# Editing an antibody Fv against thioredoxin

The surface of thioredoxin that this antibody Fv covers centres on a β-strand, with helices and loops on either side. It mixes nonpolar side chains with amides and charged groups.

Target sequence: MAVVELNKESFQKTVTGSDFVIVDFWAPWCGPCRSFAPTYEKVSDDHPNIIFAKVNTEEEREIAQYFQIRSIPTLMIFRENVIIFNQPGALPEGSFRELVQKAGELDMVEVHKQIKEENNST

Starting design: VH: QVQLVQSGAEVKKPGASVKVSCKAFGYIFDLYMIHWVRQAPGQGLEWVGWIQPFNGDTRYAQKFQGRVTMTRDTSISTAYMELSRLRSDDTAVYYCARPLDLIQIFVLAYWGQGTMVTVSS VL: DIQMTQSPSSVSASVGDRVTIACQASQSVGSFLNWYQQRPGKAPQLLIYKASTLQSGVPSRFSGSGSGTDFTLTINSLQPEDFATYYCQQYYSYPTTFGGGTKLEIK

The predicted pose of the binder on its target:
Amino acid sequence: MAVVELNKESFQKTVTGSDFVIVDFWAPWCGPCRSFAPTYEKVSDDHPNIIFAKVNTEEEREIAQYFQIRSIPTLMIFRENVIIFNQPGALPEGSFRELVQKAGELDMVEVHKQIKEENNST
Amino acid sequence: QVQLVQSGAEVKKPGASVKVSCKAFGYIFDLYMIHWVRQAPGQGLEWVGWIQPFNGDTRYAQKFQGRVTMTRDTSISTAYMELSRLRSDDTAVYYCARPLDLIQIFVLAYWGQGTMVTVSS
Amino acid sequence: DIQMTQSPSSVSASVGDRVTIACQASQSVGSFLNWYQQRPGKAPQLLIYKASTLQSGVPSRFSGSGSGTDFTLTINSLQPEDFATYYCQQYYSYPTTFGGGTKLEIK
């Protein structure tokens, strides 16, 4: 599956419109980002039901600021419109594949329950 | 309620190692980084590193690289920090801390009570 | 590493006073700055993040301002429970670093 490039207009629709979205925050000047890109695309080909997206932080500064992106690459995973993973740094292919599998196996009923409880306790 | 409970005080000789534990309650442990921060007596705060429990990945401050190891056991919601080849200037209270949320991952909103580690001859 | 310099190192003030605490970074950190309160014998507590956003449950007499290299924590109408040490933290770059602290003593 082709990696989807997101911008200010498409970001929210994409993230809220799918139950499983992965975002690679990157920039053209970033050597480690460019080194990770082939791995990211290769893994995307094996998961046609997951949206693999990327955000160019040089072009989409408002998105990068909202998510507090300070180092790139940064991987972020959304499940059912909730962030479940946010980590600076690239991953080797094996580690990235394992991450994707664990993210897919996450009990989202429990995650949503926890978020509701945290909101009520404030 | 989010709560982090740390293991008790330790007294060590120079050259030894110490392993401090941090048990999490009231949230899904796997999802949030655990940071470790230390404070020498009468001094300010110093960041040691973080562990991501979801995948076990870590990042350490350069001055601790090679001496610190952070691990976790997700089955008991517990993070660990081990510091080896202890010196007298490693004497400090060691804190674990969790970020405010999954966006503000360096905003340390929830703290353990601290573990005093004393390194003396 | 980005050095964070706090001033003053200590301050004495009375209940009801307005107190300001300064934090200066050795290079720009944008708005990636937090403030913590630490009471004696206790863990730090988050007060302010992103330079000026007040943490939930923190009294409105606390405010933060600044960007780049110069930041200020202000306590309006000082209360007895504000007796503590205050730390700033930059999280713009690795390693995240803290200021040396400002001890606030109540007269």

Every structure and binding effect here comes from a computer prediction rather than a measurement. Binder residues are marked HC for the heavy chain or LC for the light chain, and unmarked residues belong to the target. Numbering runs sequentially along each chain. Each trial edits the working design, meaning the best so far, and is compared with it.

## Trial 1: HC L102E

The HC L102E variant is predicted to bind about as well as the start. In CDR-H3, glutamate keeps both the leucine's contact with target I83 and its backbone hydrogen bond to N86. A backbone bond needs no particular side chain, which may explain the tolerance. The working design keeps leucine.

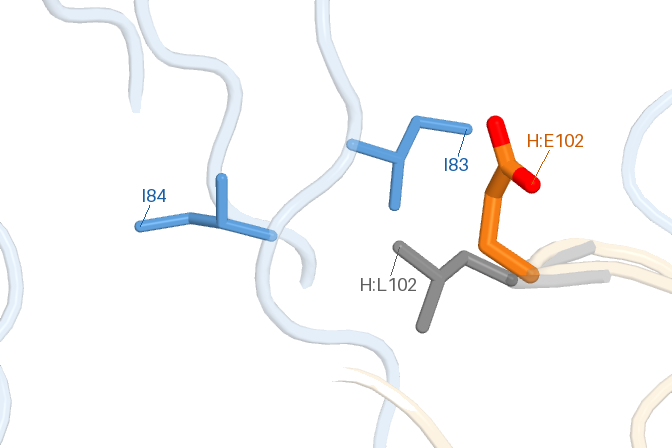
HC L102E is shown beside target I83 and I84, with the old side chain gray, the new one orange and target residues blue. Only one of the repeated predictions is pictured each time, with dashes for its possible hydrogen bonds; some don't hold up in repeat predictions, and the text doesn't count them.

## Trial 2: HC I28S

Under HC I28S, the interface is expected to become far weaker. This CDR-H1 isoleucine lies against E110, V111 and Q114 on a target helix, whereas the serine variant cannot be placed reliably. Small, polar serine probably offers too little surface to cover that patch. Isoleucine stays.

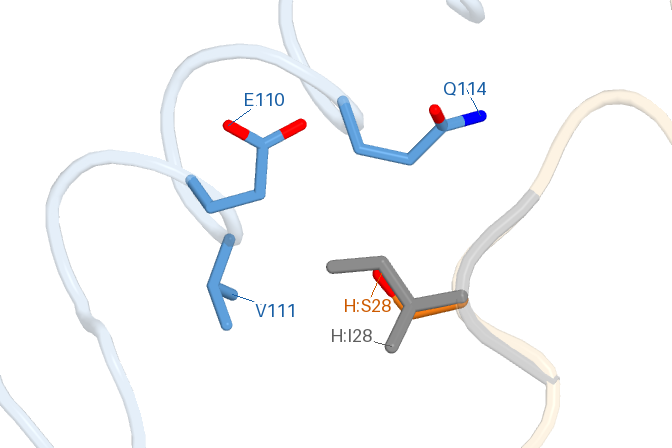
HC I28S is laid onto the earlier design's pose beside target E110, V111 and Q114.

## Trial 3: HC F54Y

With HC F54Y in place, predicted binding falls sharply. The CDR-H2 phenylalanine nestles among target F85, L99, K102 and A103, and the variant has no dependable bound structure. Tyrosine adds only a hydroxyl, which may lack room or a hydrogen-bond partner in this largely nonpolar pocket. The edit is dropped.

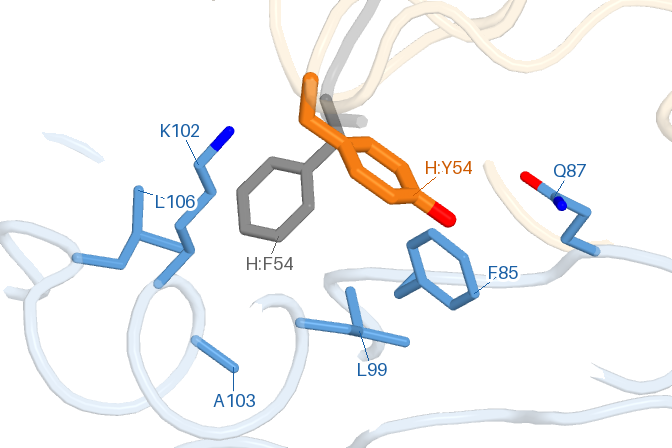
HC F54Y is laid onto the earlier design's pose among target F85, L99, K102 and A103.

## Trial 4: HC I103Y

The HC I103Y variant is predicted to bind far worse. The CDR-H3 isoleucine meets target F67, Q68 and I83, but with tyrosine the binder's placement becomes uncertain. The ring is plausibly too bulky for this site, and the working design is unchanged.

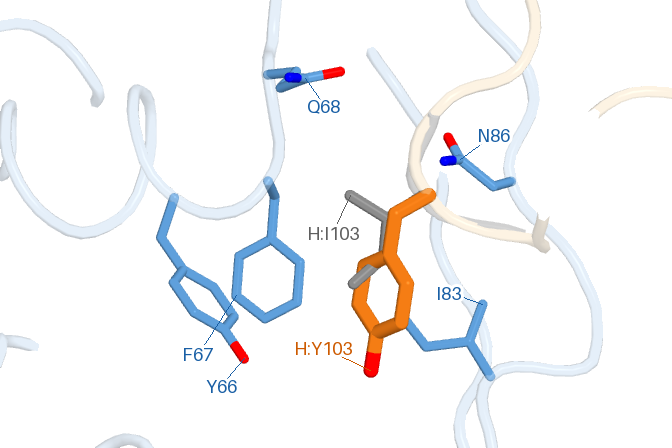
HC I103Y is shown with target Y66, F67, Q68, I83 and N86.

## Trial 5: HC L31Y, LC F32M and LC Y94Q

Under HC L31Y, LC F32M and LC Y94Q, the modelled interface becomes much weaker. Beforehand, HC L31 in CDR-H1 touches target I84 and L106, LC F32 in CDR-L1 rests on Q68 and R70, and LC Y94 in CDR-L3 only grazes S71 and P88. The variant gives no trustworthy pose, and the loss cannot be assigned to any one edit. None is kept.

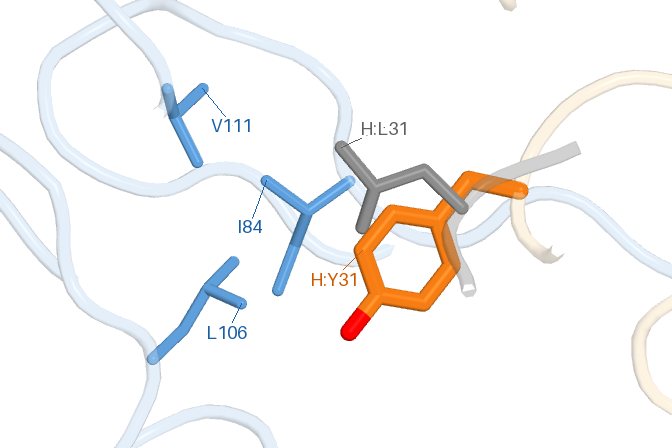
HC L31Y is shown with target I84, L106 and V111.

## Trial 6: HC Q52E

With HC Q52E in place, computed binding falls steeply. The CDR-H2 glutamine sits against F85 and Q87 on the target strand, while the variant finds no convincing orientation. Glutamate has nearly the same shape, so the likely cost is a partly buried charge or the loss of a hydrogen-bond donor. Glutamine stays.

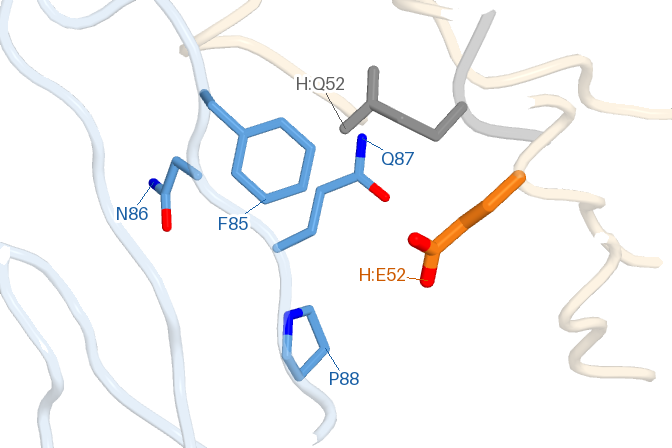
HC Q52E is shown with target F85, N86, Q87 and P88.

## Trial 7: HC F54M, HC Q104E and LC Y91T

The variant with HC F54M, HC Q104E and LC Y91T is predicted to bind better. HC M54, flexible and nonpolar, keeps contact with target F85 and L99 but gives up K102 and A103. In CDR-H3, HC E104 settles against Q68, which the glutamine hardly reaches. In CDR-L3, LC T91 preserves the backbone hydrogen bond to R70.

Elsewhere, HC Q52 gains a hydrogen bond to target Q87, the backbone bond to Q114 passes from HC G26 to HC I28, and LC K50 leaves Q68. No single edit can take the credit, and all three enter the working design.

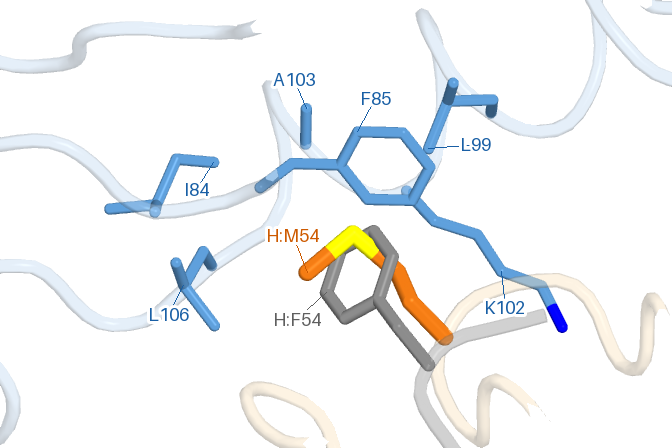
HC F54M is shown with target F85, L99, K102 and A103.

## Trial 8: HC I105E

Under HC I105E, the interface is expected to become far weaker. The CDR-H3 isoleucine covers target N86 and P88. Glutamate keeps N86 and hydrogen-bonds to it but loses P88, while HC E104 gains a hydrogen bond to Q68. The new bonds apparently cannot repay the lost packing and the cost of stripping water from a carboxylate. The edit is discarded.

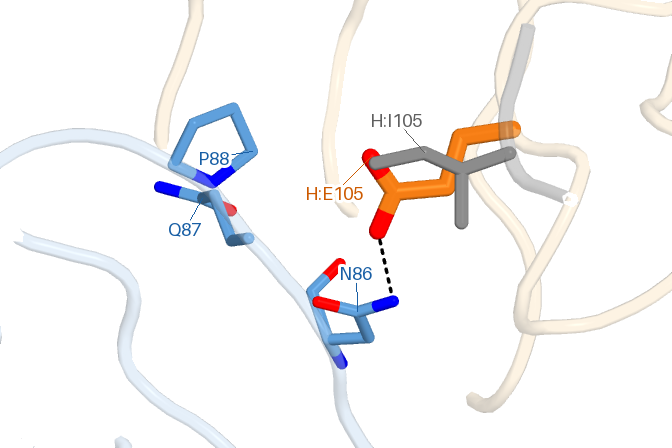
HC I105E is shown with target N86, Q87 and P88.

## Trial 9: LC Y92F

With LC Y92F in place, predicted binding falls a long way. In CDR-L3, phenylalanine presses against target R70, which the tyrosine only brushes, but neighbouring LC T91 loses its backbone hydrogen bond to that arginine. The bond may be worth more than the added contact. Tyrosine stays.

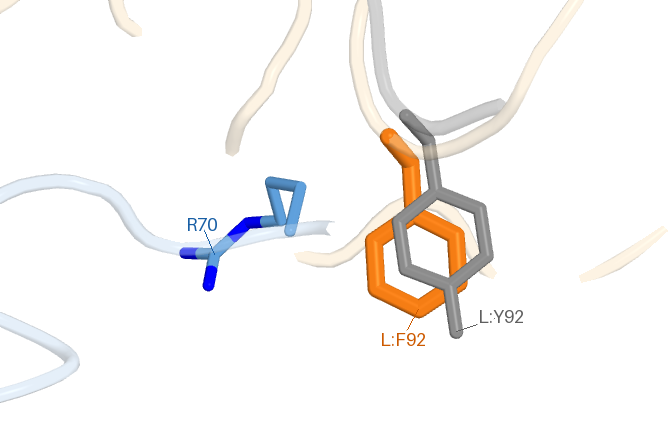
LC Y92F is shown with target R70.

## Trial 10: HC I105M

The HC I105M variant is predicted to bind worse. Methionine retains the contacts with target N86 and P88, and HC E104 gains a hydrogen bond to Q68, so the contacts do not explain the decline. A compact, branched side chain may simply fit better. The working design keeps isoleucine.

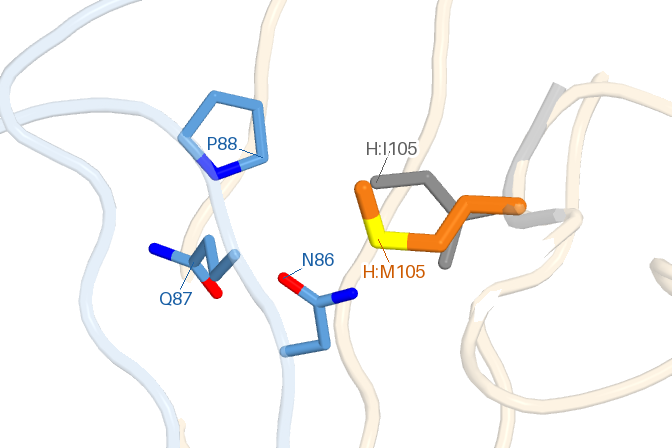
HC I105M is shown with target N86, Q87 and P88.

## Trial 11: HC F106D

Under HC F106D, the modelled interface becomes stronger. The CDR-H3 phenylalanine scarcely reaches target R70, whereas aspartate forms a salt bridge with it. HC W50 and LC Y94 also gain contact with P88. The benefit probably comes from replacing an underused ring with a complementary charge, and the edit is carried forward.

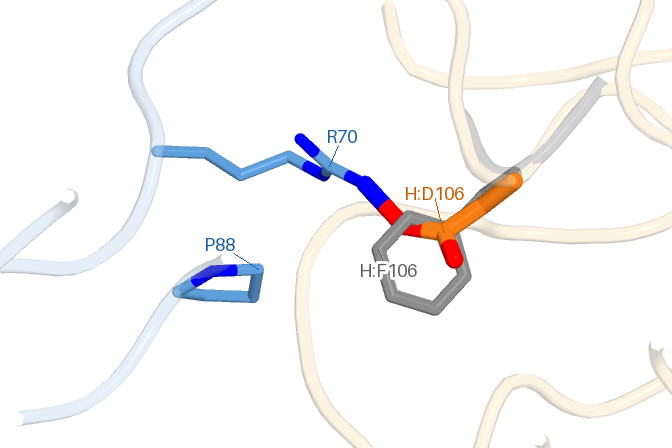
HC F106D is shown with target R70 and P88.

## Trial 12: HC N55I

With HC N55I in place, computed binding rises. In the working design, this CDR-H2 asparagine hydrogen-bonds to target Q87. Isoleucine instead lies against L91, E98 and L99, and HC Q52 also loses its bond to Q87. Burying nonpolar surface against two leucines seems to outweigh both lost bonds. The edit joins the working design.

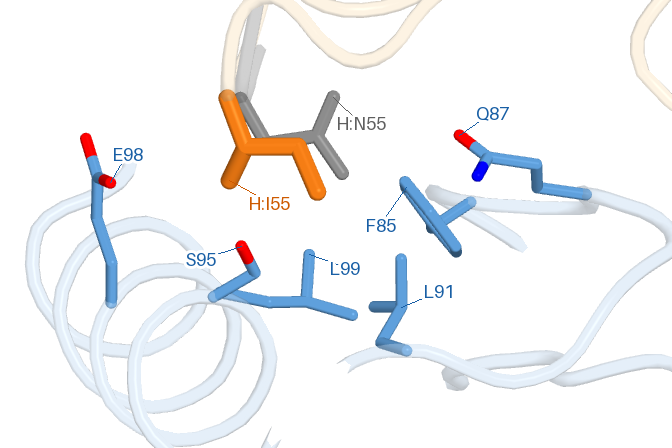
HC N55I is shown with target Q87, L91, E98 and L99.

## Trial 13: HC D57S

The HC D57S variant is predicted to bind much as before. Serine keeps the CDR-H2 aspartate's hydrogen bond to target Q87, although packing against Q87 is lost both here and at HC Q52. The negative charge thus appears dispensable, but with no gain, aspartate stays.

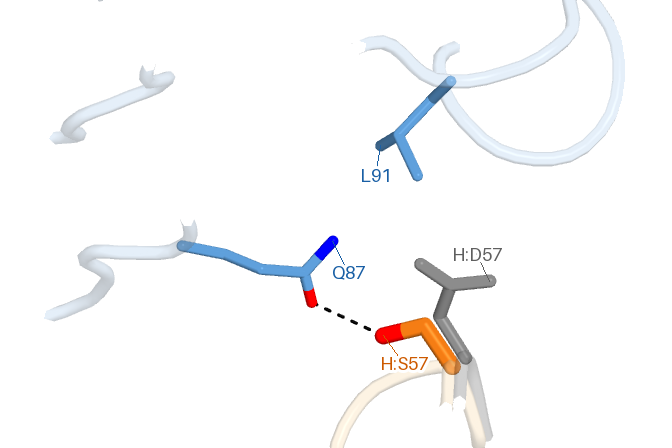
HC D57S is shown with target Q87 and L91.

## Trial 14: HC Y32S

Under HC Y32S, the interface is expected to become neither stronger nor weaker. The CDR-H1 tyrosine hydrogen-bonds to target Q114, while serine makes no consistent contact. That bond seems to add little, perhaps because water can replace it. The edit is not adopted.

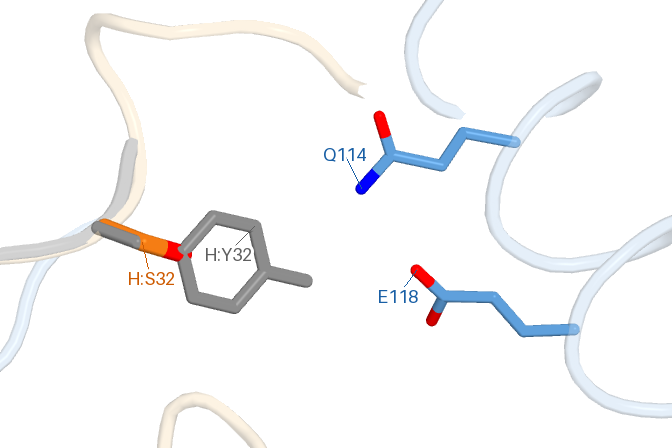
HC Y32S is shown with target Q114 and E118.

## Trial 15: HC D57G, HC I105L and LC Y92F

With HC D57G, HC I105L and LC Y92F in place, predicted binding stays about level. Glycine gives up the hydrogen bond to target Q87, and leucine preserves the contacts with N86 and P88. Phenylalanine only skims R70, against which LC Y92 now rests in the working design. HC Q52 also loses contact with Q87, and LC Y94 with P88.

Unlike in trial 9, LC T91 keeps its backbone bond, suggesting that the effect of LC Y92F depends on its surroundings. The three edits could also offset one another. None is carried forward.

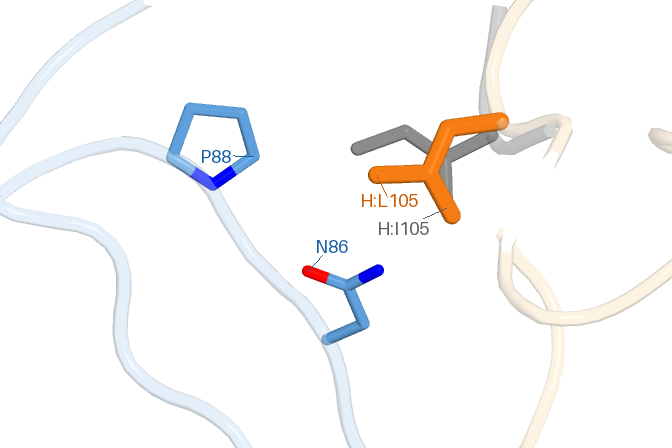
HC I105L is shown with target N86 and P88.

## The resulting design

The best design is the one from trial 12, carrying HC F54M, HC N55I, HC Q104E, HC F106D and LC Y91T. It is predicted to bind far better than the start, and its interface is modelled with confidence.

Final design: VH: QVQLVQSGAEVKKPGASVKVSCKAFGYIFDLYMIHWVRQAPGQGLEWVGWIQPMIGDTRYAQKFQGRVTMTRDTSISTAYMELSRLRSDDTAVYYCARPLDLIEIDVLAYWGQGTMVTVSS VL: DIQMTQSPSSVSASVGDRVTIACQASQSVGSFLNWYQQRPGKAPQLLIYKASTLQSGVPSRFSGSGSGTDFTLTINSLQPEDFATYYCQQTYSYPTTFGGGTKLEIK

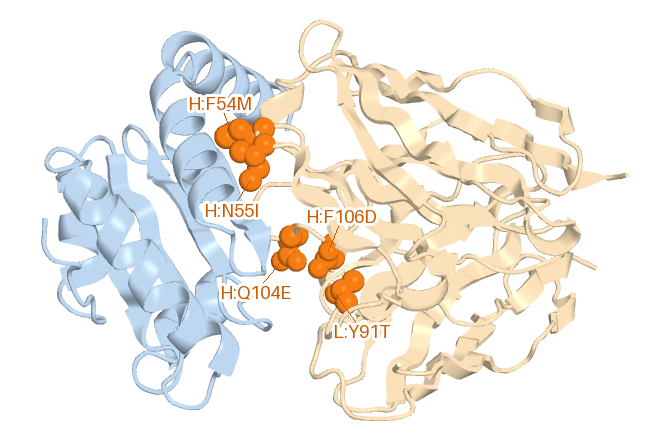
The whole final complex is shown with the target pale blue, the binder pale orange and side chains that differ from the start as orange spheres.

## What thioredoxin wants from a binder

The predictions favor nonpolar side chains of suitable size across much of the site. Isoleucine suits HC 28 against the target helix at V111, HC 55 against L91 and L99, HC 103 against F67, and HC 105 against N86 and P88. Methionine at HC 54, which ends up against K102, and leucine at HC 105 are accommodated, though each is tested only alongside other edits.

Among polar interactions, the predictions favor aspartate at HC 106 opposite target R70 and neutral glutamine at HC 52, with backbone bonds retained from HC 102 to N86 and from LC 91 to R70. The side chains at HC 32, HC 57 and HC 102 appear more forgiving.

The changes to avoid are serine at HC 28, tyrosine at HC 54 or HC 103, glutamate at HC 52 or HC 105, and methionine at HC 105. Tyrosine remains the safer choice at LC 92. On this surface, an extra hydrogen bond is not expected to make up for lost nonpolar packing.